Editing a minibinder against a PadR family regulator

The target was a DNA-binding PadR family transcriptional regulator from Acidobacteriota.

Target sequence: MSDEVKLSHTAAMILQAVNIGYLYGFSVMELTGLPSGTVYPALRRLERDGLIRSQWEKQSLADEELRPPRKYYKLTRTGERAIVVVLKRYPLLAKLTPASEESLSKELPA

Starting binder sequence: DEDEEEKKLYKKYFKKYKKKFKKIYEKELKEKLEELKKNGGDDKSEKIKELIKAVYDQFWERVNDKTYLEIKKAKRQ

The two are predicted to dock like this:
Amino acid sequence: MSDEVKLSHTAAMILQAVNIGYLYGFSVMELTGLPSGTVYPALRRLERDGLIRSQWEKQSLADEELRPPRKYYKLTRTGERAIVVVLKRYPLLAKLTPASEESLSKELPA
Amino acid sequence: DEDEEEKKLYKKYFKKYKKKFKKIYEKELKEKLEELKKNGGDDKSEKIKELIKAVYDQFWERVNDKTYLEIKKAKRQ
């Protein structure tokens, strides 16, 4: 049961980044140190596989922030179950935390 | 699991659409930066950083979406 989720270490890092509140592709890049050509395709594959889902920010939020809307990601219920297996397989990913809780709360939309 | 052929196709179309969308990205960034300066952005360091991140994400999301559409067409689901 616990070995049914087969994610590469790279995909596991990205899934964990989303799990702990890094909801944008750029934020995942900053946390993991991985390049755009790795992060963005992996996010799409995770979404294709049903582990995350994406949504564009509302235009009203983007206008208020004086920037364009961003696509953000959240774990699905399947992704939440997968992260349990991921952290058993790669325990050091549990230590992947932001330097500040303010940064984390700023990236958690409604 | 990715195979070697999909990686080659991804690299090809990602590079193509990166080049194709670069001009749009640069124009969008320039326009948004001018708007930010016009609003008297004395807190501009943080606002500029957030703007760059947002434009960067939009650029790569567009490139990535187009790339995967082309791969899907080439592989014939």

All structures and binding changes here were predicted by a computational model, not measured.

1. The first candidate was N39F+A54N. Binder Asn39, in helix 1, only grazed target Leu66, while Ala54, in helix 2, sat against target Arg67, Pro68 and Arg70. For this binder, the pair was predicted to hinder binding severely, leaving the starting design as the current lead. No reliable pose emerged. Asparagine may have crowded the target loop, but neither edit was tested alone.

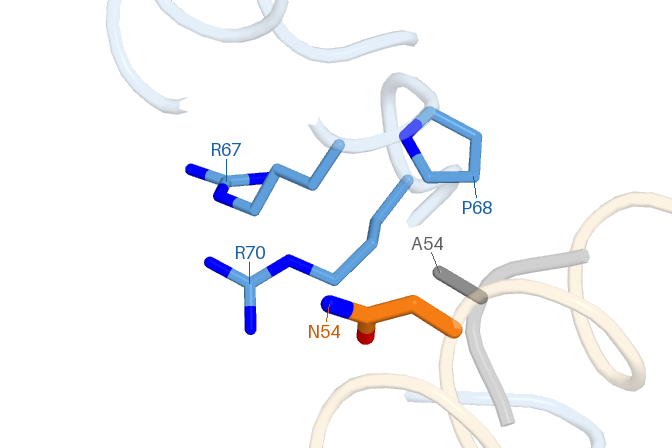
A54N beside target Arg67, Pro68 and Arg70, with the old side chain gray, the new one orange and target residues blue. The close-ups each come from a single predicted structure, whose polar contacts are dashed; the text follows the consensus of the predictions, so the two can differ.

2. D57F replaced a helix 2 aspartate that hydrogen-bonded to the target's Tyr40 and Phe26 backbone and formed a salt bridge with Arg70. The modelled complex was likely looser than with the current lead. Phenylalanine packed against target Tyr24, Phe26 and Arg70, and binder Asn64 lost its hydrogen bond. Nonpolar contact apparently could not replace the polar network.

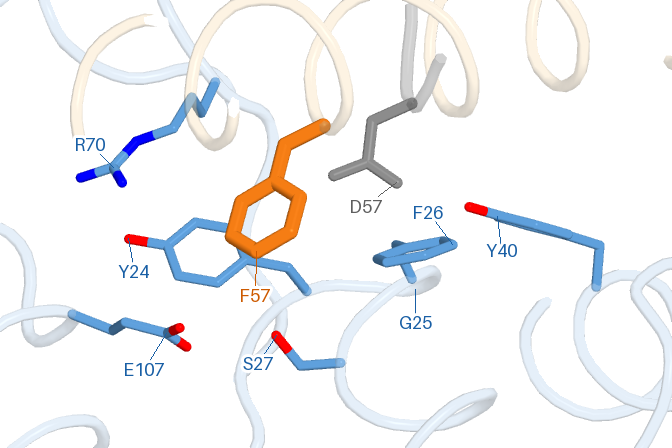
D57F with target Tyr24, Phe26, Tyr40 and Arg70.

3. W60F shrank a helix 2 aromatic that lay against target Ser36 and Tyr40. The model estimated that the edit boosted binding, and this candidate became the current lead. Phenylalanine kept both contacts and added target Met29, suggesting that the smaller ring fitted this patch better.

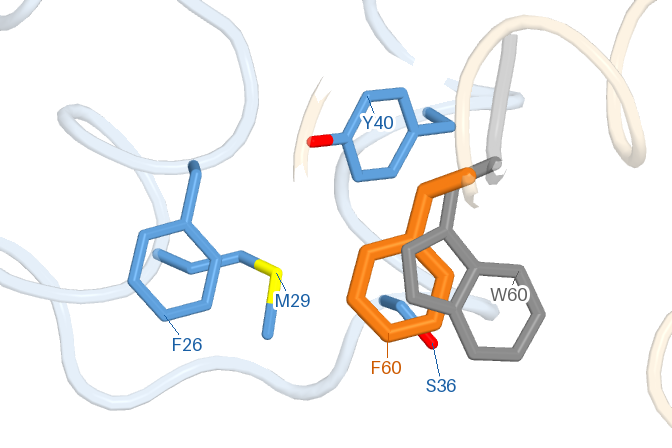
W60F among target Met29, Ser36 and Tyr40.

4. E61I changed a helix 2 glutamate that touched the target's Tyr40 and Trp56, paired with Lys71 and hydrogen-bonded to Tyr73. The variant's predicted affinity decreased sharply. The binder could not be placed with confidence, so lost polar bonds were only a possible cause in this background.

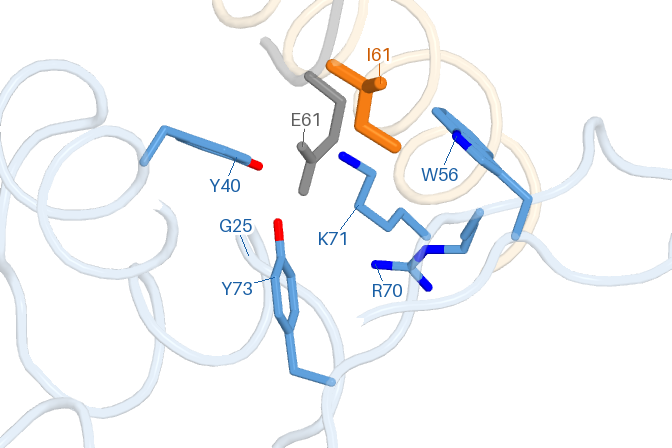
E61I overlaid on the earlier pose, near target Tyr40, Trp56, Lys71 and Tyr73.

5. A54P altered the binder alanine nestled against target Arg67, Pro68 and Arg70. Following the edit, the complex was computed to be far less stable. Proline kept those neighbors, but binder Glu50 lost its salt bridge to target Arg70, and helix 1 lost contact with target Leu66 and Pro68. Lacking a backbone amide hydrogen, proline probably strained helix 2.

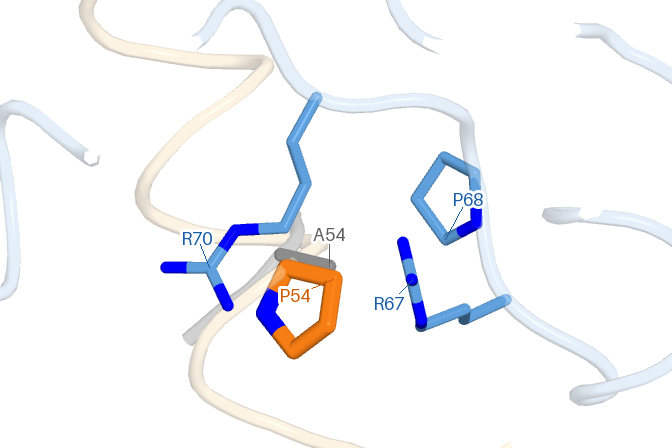
A54P against target Arg67, Pro68 and Arg70.

6. N64D put a charge on a helix 2 residue that rested on target Tyr40 and hydrogen-bonded to its backbone. The edit seemed to leave predicted affinity much lower. There was no dependable pose to inspect, though aspartate cannot donate a side-chain hydrogen bond as asparagine can, which may have mattered in this setting.

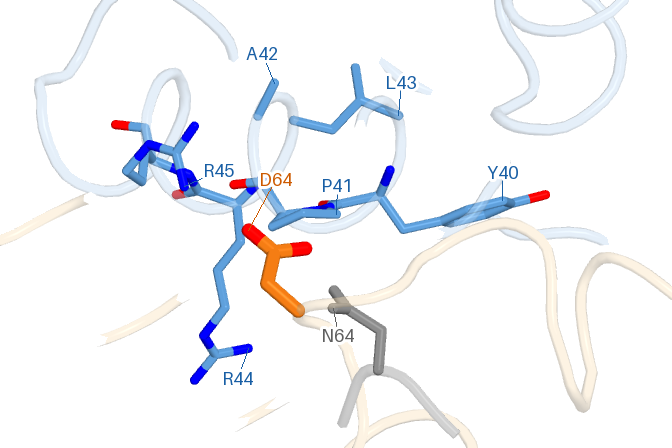
N64D overlaid on the earlier pose, near target Tyr40, Pro41 and Arg44.

7. E61Q+Y68V changed the binder glutamate paired with target Lys71 and a helix 2 tyrosine lying on target Pro41 and Arg44. The combination was predicted to be roughly binding-neutral and was not kept. Gln61 lost the salt bridge but still bonded to target Tyr73. Val68 touched only target Arg44, which now had the like-charged binder Lys72 nearby. Neither original side chain looked essential, although opposing effects could have cancelled.

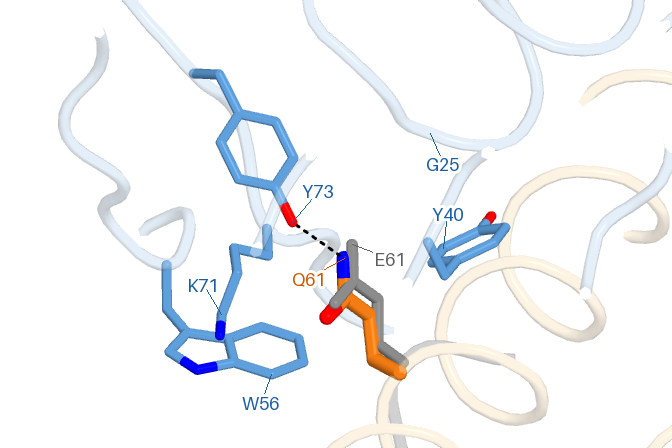
E61Q with target Tyr40, Trp56, Lys71 and Tyr73.

8. In D1N+L51R, binder Asp1 had no lasting target contact, while Leu51, in helix 2, leaned on target Arg67 and Pro68. The modelled complex was likely much looser than with the current lead. Asn1 stayed free, and Arg51 hydrogen-bonded to the backbone of target Glu65 and Leu66. However, the binder shifted and helix 1 lost packing on that stretch, which plausibly outweighed the new bonds.

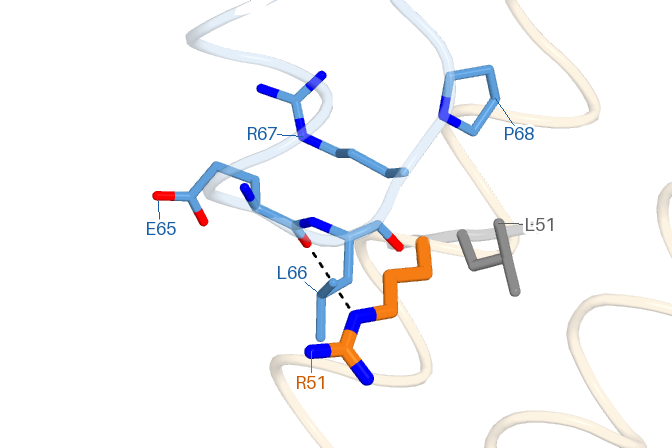
L51R alongside target Glu65, Leu66, Arg67 and Pro68.

9. Y56A+Y68K replaced two helix 2 tyrosines, Tyr56 on target Phe26 and Tyr68 on target Pro41 and Arg44. The model estimated that this greatly diminished binding, and it found no convincing pose. Alanine may have left target Phe26 uncovered, and lysine may have repelled target Arg44, but the effects could not be separated.

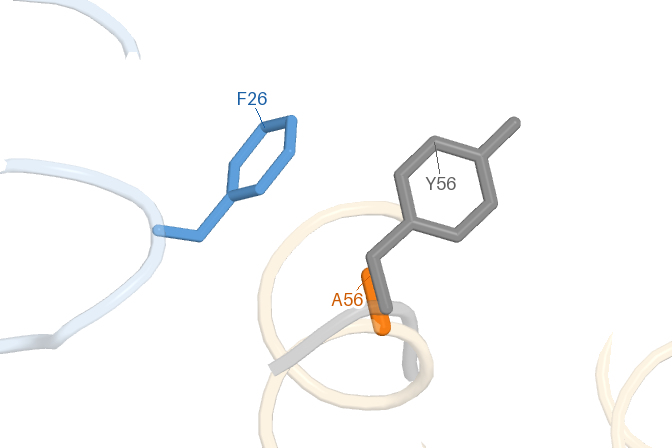
Y56A overlaid on the earlier pose, beside target Phe26.

10. E46R+Y68D edited opposite ends of helix 2, where Glu46 had no regular partner and Tyr68 touched target Pro41 and Arg44. The variant's predicted affinity increased, making it the current lead. Arg46 formed a salt bridge with target Glu65, and Asp68 formed another with target Arg44. Charge matching probably explained the gain, though either edit could have supplied most of it.

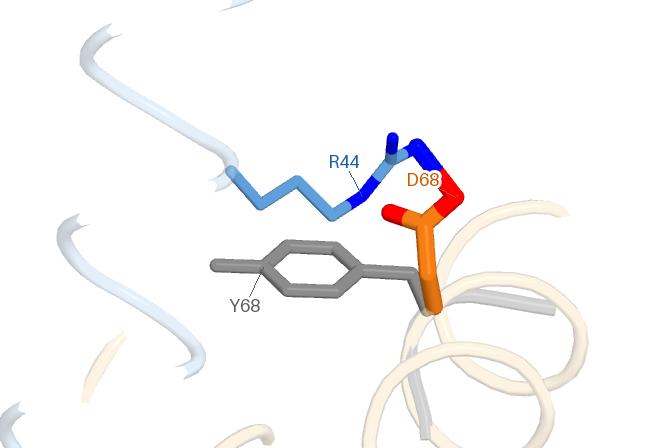
Y68D beside target Arg44, with the old binder overlaid on the new pose.

11. E2Q+K32R involved helix 1, where Glu2 made no consistent target contact and Lys32 touched target Pro68. Following these edits, the modelled complex was about equally stable, and the current lead stood. Gln2 remained unengaged and Arg32 kept the same contact, as suited a conservative swap. A new hydrogen bond from binder Lys18 to target Ser36 brought no evident benefit.

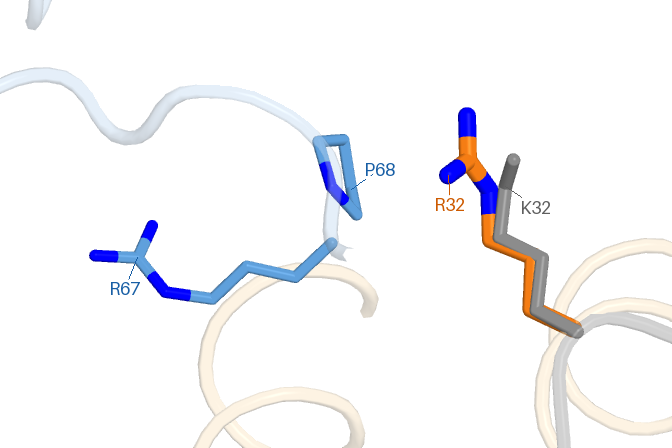
K32R near target Arg67 and Pro68.

12. K49L replaced a helix 2 lysine lying against target Leu104. The edit appeared to leave computed affinity far lower. Leucine made no steady contact, the pose moved, and binder Phe14 and Leu36 lost packing on the target. Lysine's long hydrocarbon stem perhaps reached where the shorter, branched leucine could not.

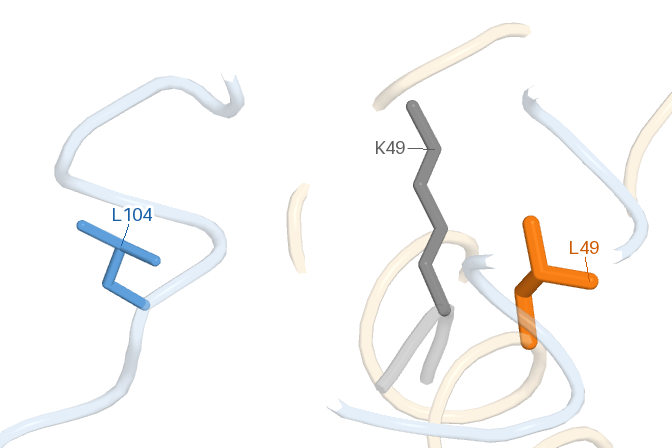
K49L next to target Leu104.

13. D57Y+D68Q removed two binder carboxylates: Asp57 bonded to target Phe26, Tyr40 and Arg70, and Asp68 paired with target Arg44. For this binder, the edits were predicted to hinder binding badly. Tyr57 lay against target Tyr24, Phe26 and Arg70, and Gln68 still touched target Arg44, but both salt bridges vanished and the pose shifted. As with D57F, packing seemed a poor substitute for polar bonds.

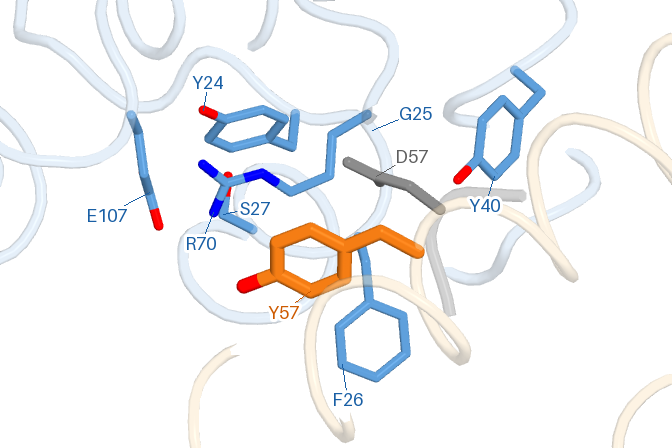
D57Y among target Tyr24, Phe26, Tyr40 and Arg70.

14. R46I+I52L changed the binder arginine paired with target Glu65 and a helix 2 isoleucine touching target Leu104. The predicted complex was likely looser than with the current lead. Leu52 preserved its contact while Ile46 found no partner, so the missing salt bridge was the likelier cause, despite new contacts elsewhere.

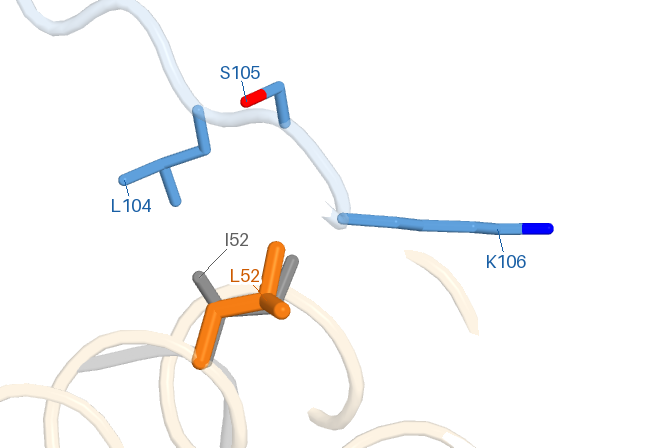
I52L near target Leu104, Ser105 and Lys106.

15. Q58L+F59V altered neighbors in helix 2. Gln58 touched the target's Pro68 and hydrogen-bonded to its Pro69 backbone, while Phe59 rested on target Leu108. The model estimated that the pair diminished binding. Leu58 retained that packing without the hydrogen bond, and the smaller Val59 no longer held the target. Either loss could have been responsible.

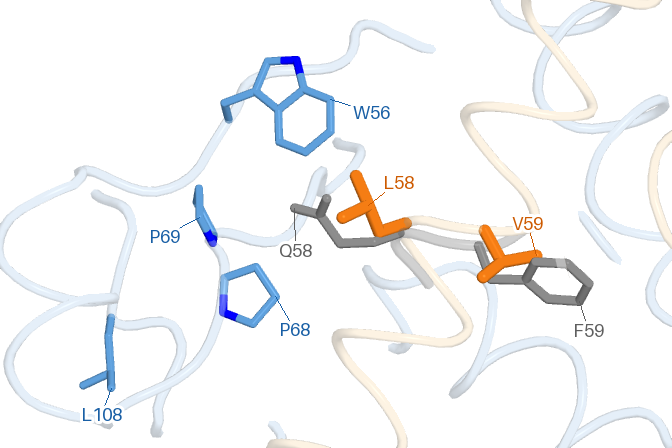
Q58L+F59V with target Trp56, Pro68, Pro69 and Leu108.

16. F60R replaced the binder ring seated among target Met29, Ser36, Tyr40 and Pro109. The variant's expected affinity decreased steeply. Arginine hydrogen-bonded to target Ser36 but gave up Met29 and Pro109, and the binder moved. This largely nonpolar patch probably accommodated a charge poorly.

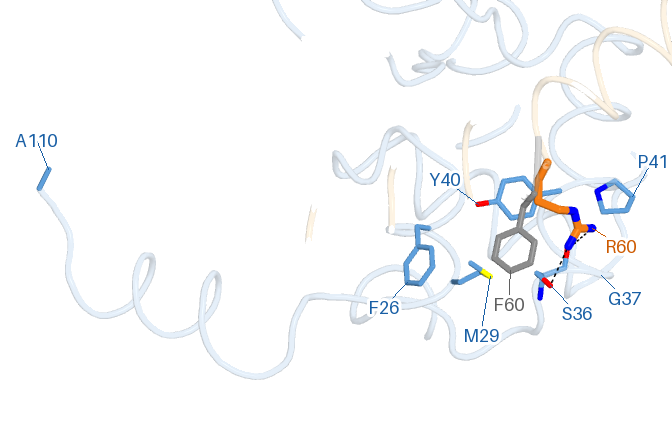
F60R amid target Met29, Ser36 and Tyr40.

17. E61I+N64D combined two earlier edits. In the current lead, Glu61 engaged target Tyr40, Lys71 and Tyr73, and Asn64 bonded to the backbone of target Tyr40. Following both edits, the complex was predicted to be more stable, and this candidate became the current lead. Ile61 packed against target Tyr40 and Lys71, while Asp64 touched the target's Tyr40 and Pro41 and formed a salt bridge with Arg44. Each edit had fared far worse alone, but before E46R+Y68D was adopted. They may have depended on each other or on that background, and the contacts did not settle which.

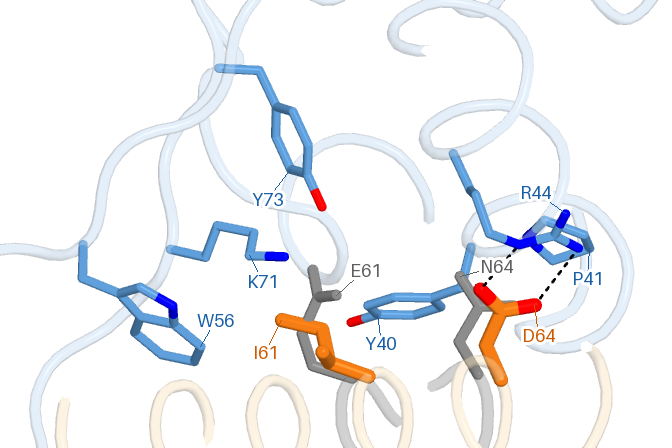
E61I+N64D with target Tyr40, Pro41, Arg44 and Lys71.

The best design carried E46R+W60F+E61I+N64D+Y68D. It had a confidently modelled interface and was predicted to bind far better than the start.

Final sequence: DEDEEEKKLYKKYFKKYKKKFKKIYEKELKEKLEELKKNGGDDKSRKIKELIKAVYDQFFIRVDDKTDLEIKKAKRQ

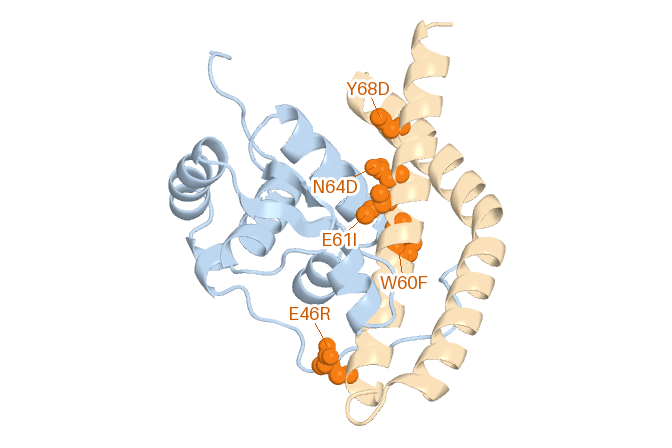
The final complex, with the target pale blue, the binder pale orange and side chains that differ from the start as orange spheres.

The predictions favored an interface carried mainly by binder helix 2, with charges matched to the target: Arg46 opposite target Glu65, Asp64 and Asp68 around target Arg44, and Asp57 bonded to target Phe26, Tyr40 and Arg70. Between these, they favored phenylalanine at binder position 60 over tryptophan or arginine, and a small, helix-friendly alanine at 54. Binder Lys49 was worth keeping, and paired edits suggested the same for nonpolar Leu51, aromatic Tyr56 and Phe59, and hydrogen-bonding Gln58.

On the binder, the predictions disfavored aromatics at 57, proline at 54 and, less certainly, a positive charge at 68. Ile61 and Asp64 were favored only together, in a binder already carrying Arg46 and Asp68, so those residues are best carried over as a set.